# Fitting a minibinder to a bacterial NTF2 family protein

How can a small helical protein hold on to a surface that is part oily and part charged? This site on a bacterial nuclear transport factor 2 family protein mixes aromatic rings, lysines and polar strands, and burying the rings risks stripping water from their neighbours.

The target's sequence is: MSMNRAQALTALLGLPLLAQASAAEDATLALLRTQADRWDQAIVAKDRAAIEANMGADFRQIDGAGNLEDKASFVAGLLDPQLQIEPYTVEDFEIRLYGEVALLSGRTRMRGRYAGKAFESHYRYIDVYVRRNGIWQIVSVQISKIAP

The 79-residue binder starts as: MSEEDREEIRRIAKRLKESAAREAAAEGATEEQLQRALELIDELARKAKSPEAMKRAFLGGQLFPFLELIEFLEDQLAQ

Predicted complex (target, then binder):
């Protein structure tokens, strides 16, 4: 059954509005997890259109060294032909939803090659998504490198 | 190479040196190791034929831990 149990119980038993709000929150969390996974896949695939579609025009990254990058610079770095990122997974993934703002956090051990040299980068991140005009877009990334 | 390109090279080099100093402190690097990295960044900026060389160095700074960045910068200069 595609509808979750809480949604089904709400429809059948006339459960209070709080149960319906919980079901809506669950749907939002599932949407954001899927959206984040697709963004990760687009990054590995170097799919510019998919990468940019997920991002707000006002996007910026704060990297582990405290530098700021805007959307154009961030995308250009991902599309560098000397950069190859292996498919990666996220550990400790968590979403905290605050109305029209969502905080997605996790820890990644990213591997790949850059300019002929293999790398492994271990970091914890926070991705900030906002909902505007009915869609969620990432507007901020901050990372903290985890020392080897 | 244009003056605009030279300005961009200097801006990127400055940002990379600031990043390297913060990372060196975070990773417990020695003052000697930090000084080596700063010298390599300055040399790369002097030899750069376009901002692209500095952009590659900067991305390396984001991908590699500080202690591995020194070797990466040495490799970039050898090319």
């Amino acid at each position: 059954m595609s509808m979750n149990r809480a949604q089904a119980l709400t429809a059948l038993l006339g459960l209070p509005l709080l149960a319906q709000a919980s079901a809506a929150e669950d749907a939002t969390l599932a949407l954001l997890r899927t959206q984040a996974d697709r963004w990760d896949q687009a990054i590995v695939a170097k799919d510019r259109a998919a990468i940019e579609a997920n991002m707000g025009a006002d996007f910026r990254q704060i990297d582990g060294a405290g530098n700021l990058e805007d959307k154009a610079s961030f995308v250009a770095g991902l599309l560098d032909p000397q950069l190859q990122i292996e498919p990666y997974t996220v550990e400790d993934f968590e979403i905290r939803l605050y109305g029209e703002v969502a905080l997605l956090s996790g820890r990644t051990r990213m591997r790949g090659r850059y300019a002929g040299k293999a790398f492994e980068s271990h970091y914890r991140y926070i991705d900030v998504y906002v909902r505007r005009n009915g869609i969620w877009q990432i507007v901020s990334v901050q990372i903290s490198k985890i020392a080897p | 190479m244009s003056e605009e390109d030279r300005e961009e090279i200097r801006r990127i080099a400055k940002r990379l040196k600031e990043s390297a100093a913060r990372e060196a402190a975070a990773e417990g690097a020695t003052e000697e190791q930090l000084q080596r990295a700063l010298e390599l960044i300055d040399e790369l900026a002097r030899k750069a034929k376009s901002p692209e060389a500095m952009k590659r160095a900067f991305l390396g700074g984001q991908l590699f831990p500080f202690l591995e960045l020194i070797e990466f910068l040495e490799d970039q200069l050898a090319q």

All structures and outcomes here come from computation, and none has been measured. Each trial edits the reference, the top-ranked design so far.

## The first helix

What does changing the binder's arginine 6 to lysine do? The design ranks better and becomes the reference. Neither side chain keeps a steady hold on the target, so contacts do not explain the gain.

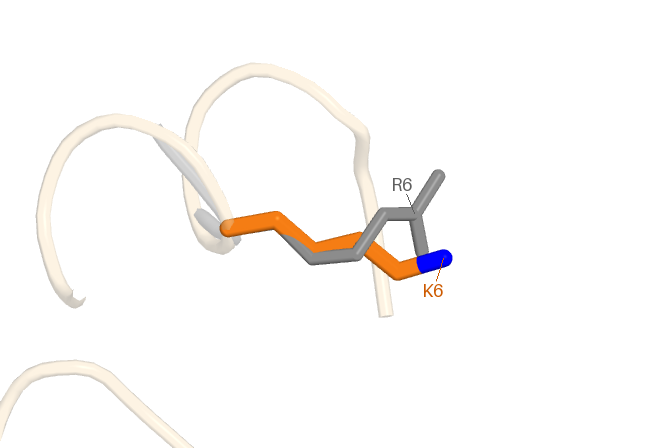
Arginine 6 to lysine, with no target residue near enough to draw; close-ups show old side chains in gray, new ones in orange and target residues in blue. The close-ups each come from a single predicted structure, whose polar contacts are dashed; the text goes by what most predictions agree on, which may be fewer bonds.

How about serine 19 to glutamate? It is a predicted loss. Serine grazes the target's Ala65, while glutamate lies against its Gly64, perhaps crowding a charge against a loop that offers no partner.

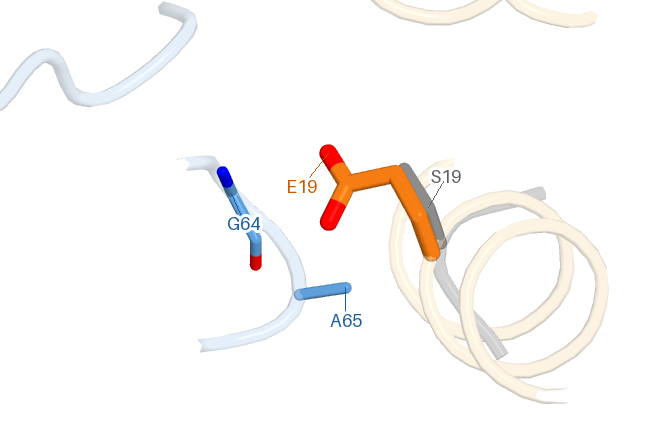
Serine 19 to glutamate, with target Gly64 and Ala65.

## Around the target's Tyr114

Can the binder's phenylalanine 72 become aspartate? The design ranks far worse, with no reliable docking. The ring on helix 4 rests on the target's Tyr114, and a short, charged side chain probably cannot replace that nonpolar cover.

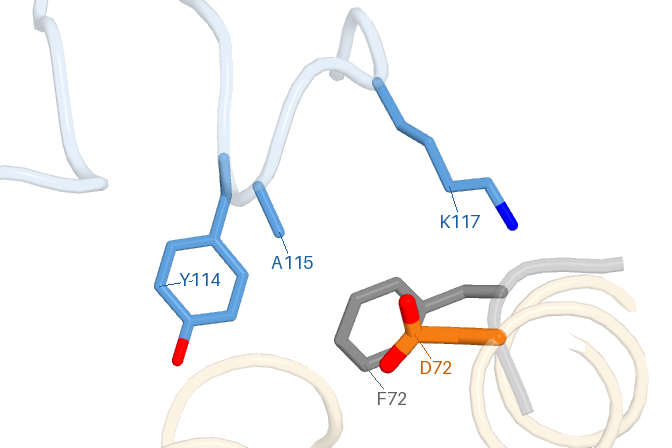
Phenylalanine 72 to aspartate, with target Tyr114, Ala115 and Lys117.

What about glycine 60 to valine together with phenylalanine 64 to valine? The pair brings a large predicted loss and an uncertain pose. In the reference, Gly60 brushes the target's Tyr114, while the loop residue Phe64 nestles against target Tyr114, Lys117 and Phe119. Either edit could be responsible.

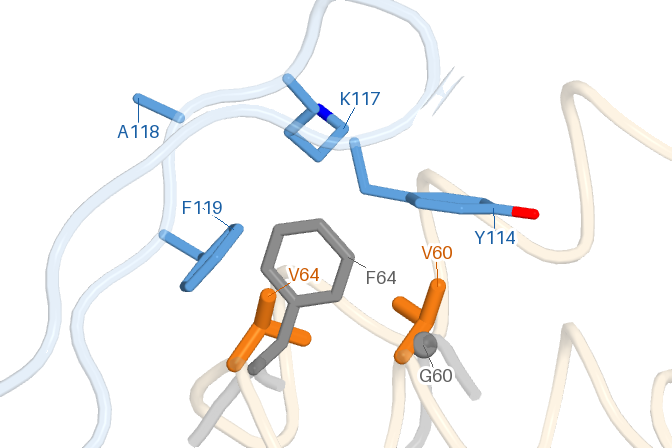
Glycine 60 and phenylalanine 64 to valine, with target Tyr114, Lys117, Ala118 and Phe119.

And phenylalanine 64 to tyrosine? This ranks far worse, leaving no dependable pose. The only addition is a hydroxyl, which may find neither room nor a partner among the target side chains around the ring.

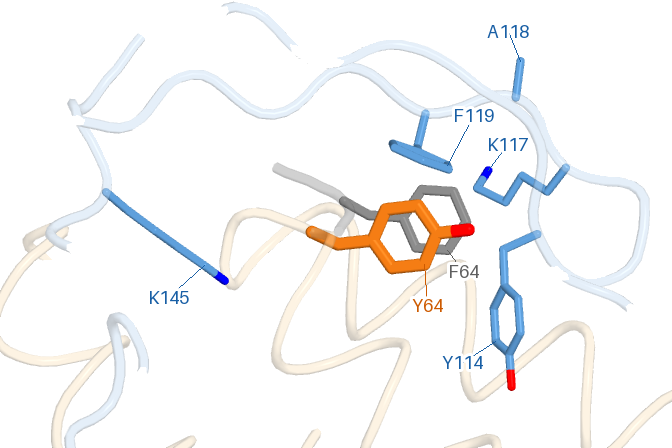
Phenylalanine 64 to tyrosine, with target Tyr114, Lys117, Ala118, Phe119 and Lys145.

## The polar strands and the aromatic patch

Does arginine 22 to methionine, on helix 1, matter? The ranking is about the same, so the reference stays. A hydrogen bond to the backbone of target Gly64 gives way to packing on Ala65, apparently an even trade. The binder's Glu27 also gains a contact while its Phe58 loses one.

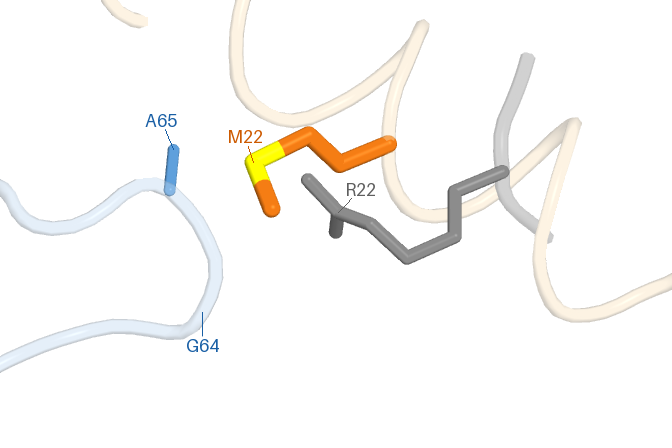
Arginine 22 to methionine, with target Gly64 and Ala65.

What happens with phenylalanine 58 to threonine plus phenylalanine 64 to tryptophan? Together they are expected to hurt. Thr58 gives up the packing on target Asp63. Trp64 keeps the old ring's contacts and adds a hydrogen bond to the backbone of target Ala118. A larger ring seems able to fit, though the blame cannot be divided.

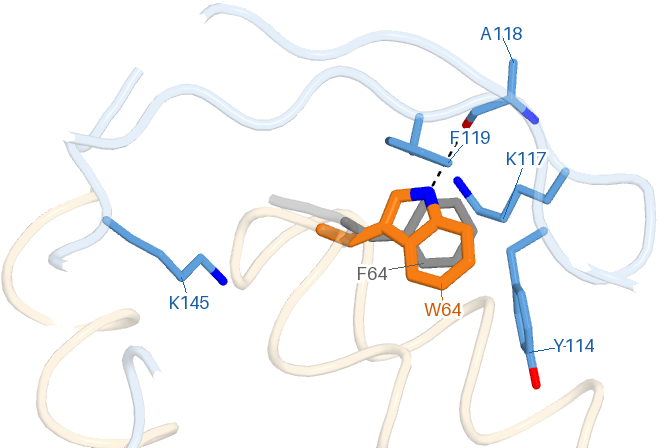
Phenylalanine 64 to tryptophan, with target Tyr114, Lys117, Ala118, Phe119 and Lys145.

How does phenylalanine 64 to valine fare alone? It ranks far worse, and the binder cannot be placed with confidence. Valine is nonpolar but probably too short to span target Tyr114, Lys117 and Phe119.

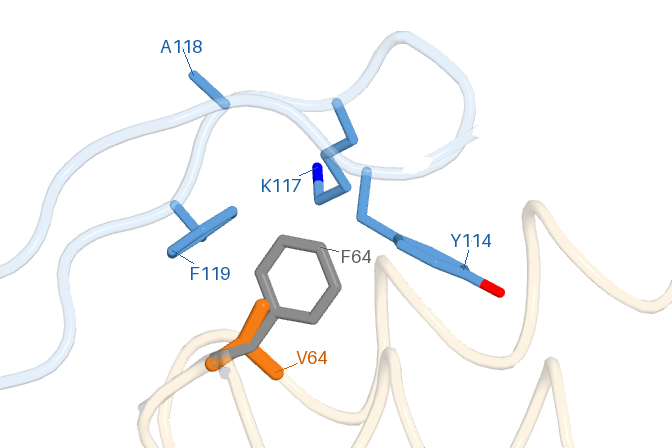
Phenylalanine 64 to valine, with target Tyr114, Lys117, Ala118 and Phe119.

What comes of glycine 61 to phenylalanine, on helix 3? The prediction hardly moves, and the edit is set aside. Both residues bond to target Lys145 through their backbone, and the ring finds nothing to lean on.

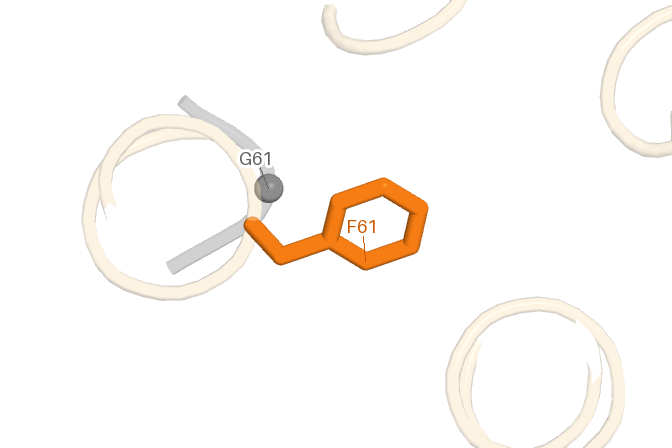
Glycine 61 to phenylalanine, with no target residue near enough to draw.

What if glutamine 62 to methionine accompanies phenylalanine 64 to tyrosine? They are predicted to destabilize the complex severely, and no trustworthy pose emerges. The binder's Gln62 makes a backbone hydrogen bond to target Lys145 in the reference. Tyrosine alone already does similar damage, so we learn little about methionine.

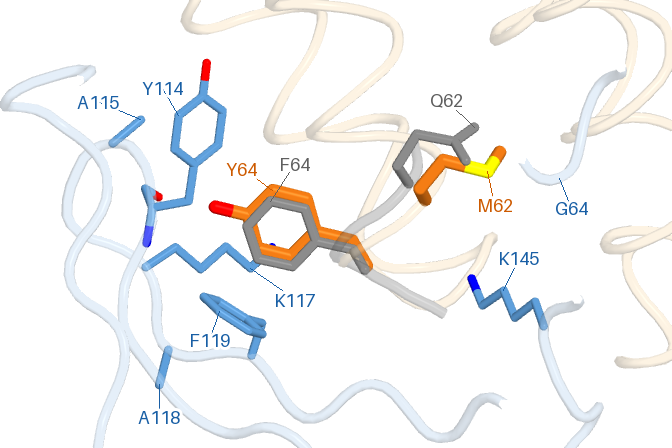
Glutamine 62 to methionine and phenylalanine 64 to tyrosine, with target residues including Tyr114, Lys117, Phe119 and Lys145.

How do leucine 63 to phenylalanine and leucine 67 to glutamate work together? The ranking is essentially unchanged, and neither is kept. The new ring still meets target Phe119 but trades Tyr114 for Leu83, while binder position 67 has no lasting contact either way. Helix 1 gains polar links to target Asn67, Leu68 and Glu69 but loses packing on Asn67, Lys145 and Pro148.

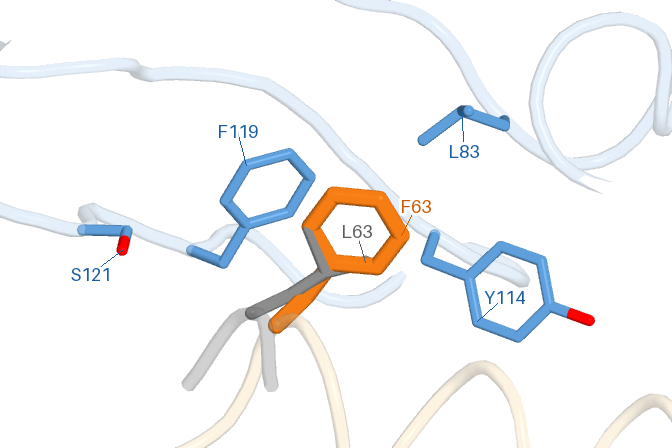
Leucine 63 to phenylalanine, with target Leu83, Tyr114, Phe119 and Ser121.

What does glycine 61 to serine bring? It is a large predicted gain and gives a new reference. Ser61 only skims target Lys145, losing the backbone bond. Elsewhere some packing goes, but the binder's Ser19 and Arg22 now hydrogen-bond to target Asn67, and its Arg15 to the backbone of Leu68. Since phenylalanine makes no difference here, a small polar residue may seat the helices more favorably.

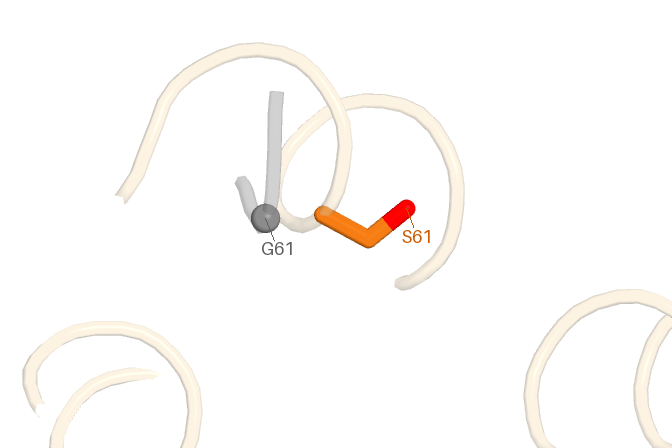
Glycine 61 to serine, with no target residue near enough to draw.

## Near the target's Lys145 and Phe119

What follows from glutamate 27 to valine, on helix 1? The design ranks far worse. Glutamate sits just within reach of target Lys145, whereas valine brushes Ala147 and Pro148. The binder's Ser19 and Arg22 lose their bonds to target Asn67, although its Arg15 gains one. Removing the charge may let the helix shift.

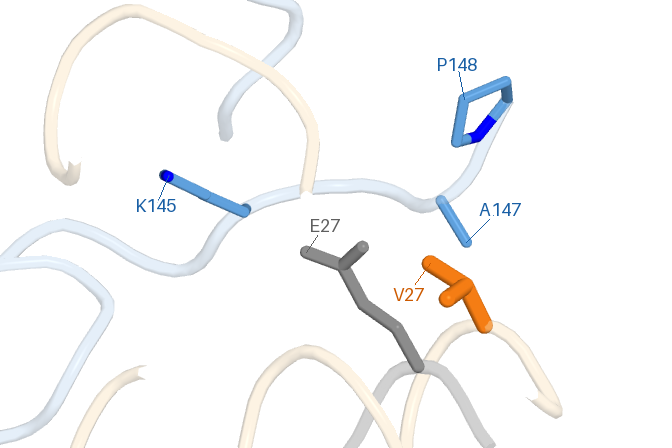
Glutamate 27 to valine, with target Lys145, Ala147 and Pro148.

And leucine 63 to alanine? This is expected to hurt badly, with no convincing pose. Leucine lies against target Tyr114 and Phe119, and a lone methyl group probably leaves a gap that leucine or phenylalanine can fill.

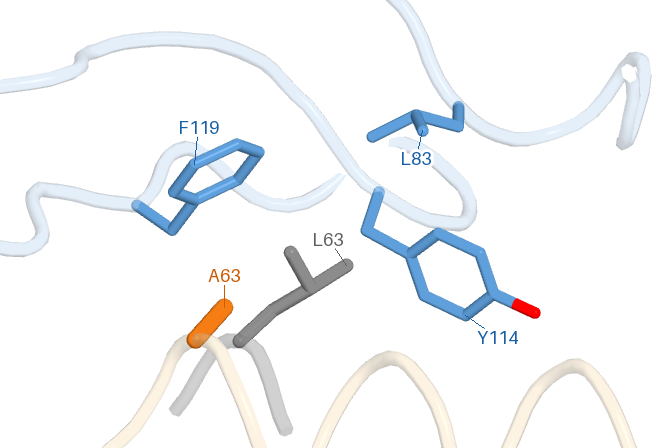
Leucine 63 to alanine, with target Leu83, Tyr114 and Phe119.

How does glutamate 27 to glutamine compare with the reference? It ranks worse. The light touch on target Lys145 remains, while target Glu69 exchanges the binder's Gln62 for Arg15 and Phe58. Glutamine keeps the shape without the charge, suggesting that attraction to the lysine counts even at a distance.

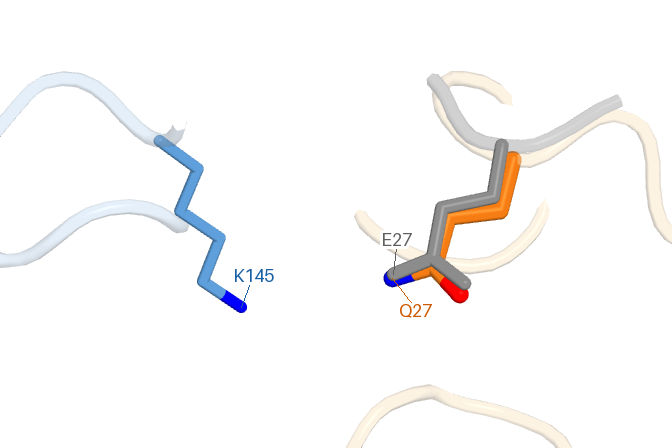
Glutamate 27 to glutamine, with target Lys145.

## Helix 4 and the edges of the site

What does leucine 67 to glutamate do by itself? It is expected to help, and the reference takes it on. Neither residue at this helix 4 position steadily touches the target, which leaves the gain unexplained.

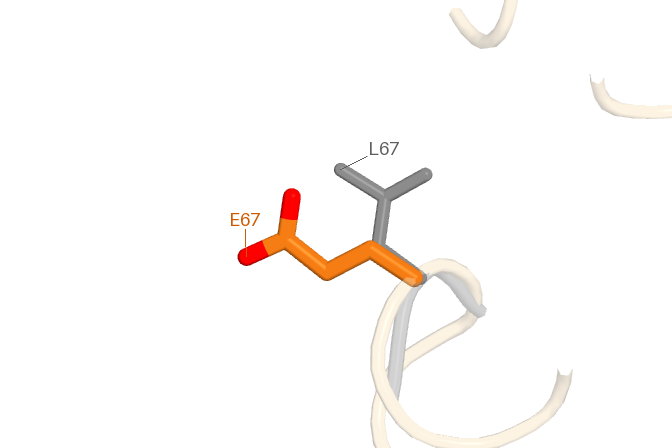
Leucine 67 to glutamate, with no target residue near enough to draw.

How about phenylalanine 58 to glutamine with alanine 78 to lysine? The combination is a predicted loss. Gln58 keeps the packing on target Asn67 and adds hydrogen bonds to Asn67 and Glu69, while position 78 stays clear of the target. The binder's Arg15, Ser19 and Arg22 lose their hydrogen bonds to that strand despite new packing along helix 1, so glutamine may be competing with them.

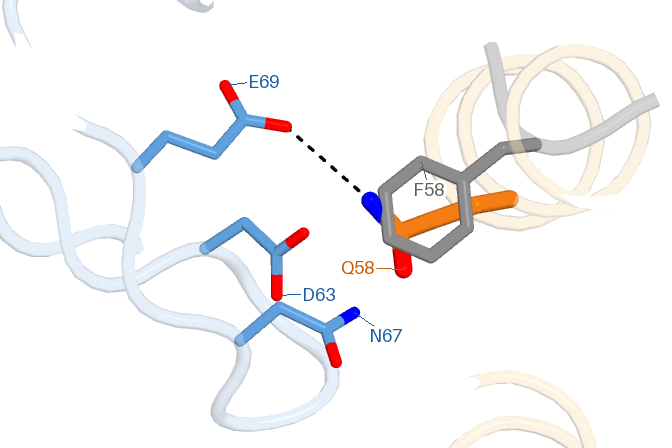
Phenylalanine 58 to glutamine, with target Asp63, Asn67 and Glu69.

And glutamate 23 to methionine with alanine 78 to lysine? The pair is predicted to stabilize the complex and is carried forward. Met23 gives up the salt bridge to target Lys145, only grazing it and Ala65, and the binder's Glu27 takes over the bridge. Lys78 again makes no stable contact. One acid may serve the lysine better than two, but neither edit is tested alone.

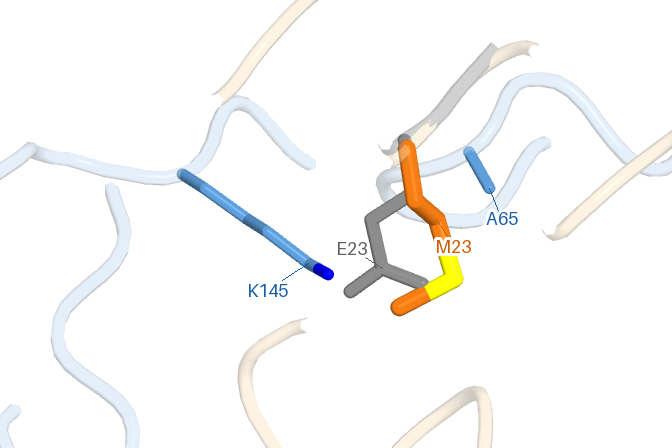
Glutamate 23 to methionine, with target Ala65 and Lys145.

What does glycine 60 to valine do on its own? It ranks far worse, with no credible pose. Glycine passes close to target Tyr114, where a branched side chain probably collides with the ring.

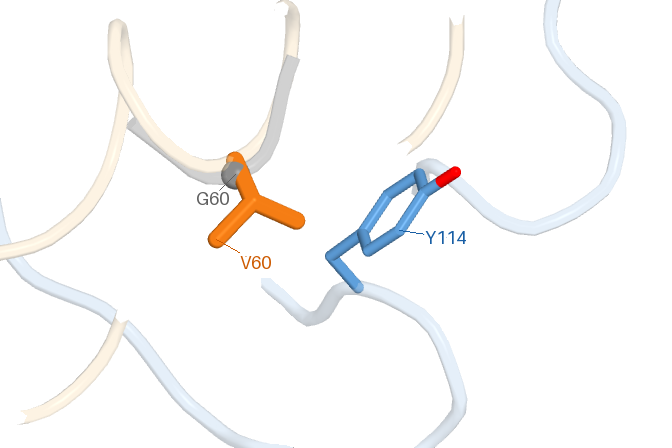
Glycine 60 to valine, with target Tyr114.

## What this target wants

The best design carries Lys6, Met23, Ser61, Glu67 and Lys78. It ranks far better than the start, and its interface is predicted with confidence.

Its sequence is: MSEEDKEEIRRIAKRLKESAARMAAAEGATEEQLQRALELIDELARKAKSPEAMKRAFLGSQLFPFEELIEFLEDQLKQ

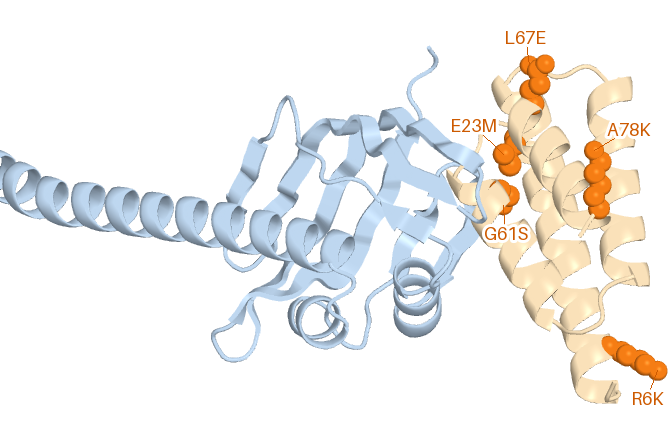
The final complex, with the target in pale blue, the binder in pale orange and the side chains changed from the start as orange spheres.

The predictions favor a nonpolar core of binder Leu63, Phe64 and Phe72 around the target's Tyr114, Phe119 and the long side chain of Lys117. Position 63 needs bulk, position 64 does best with phenylalanine, and Gly60 appears to leave necessary room. Serine is the preferred residue tried at 61.

Around that core, the modelled binder pairs acids with lysines: Glu27 with target Lys145, and Glu71 with target Lys117. Its Arg15, Ser19, Arg22 and Gln62 hydrogen-bond to the target's stretch from Asp63 to Glu69, with Phe58 resting on target Asn67.

The predictions argue against shrinking the binder's core residues, putting aspartate at 72 or tyrosine at 64, crowding position 60, placing glutamate at 19 or neutralizing Glu27. They also discourage adding a hydrogen bond at the cost of those already in place.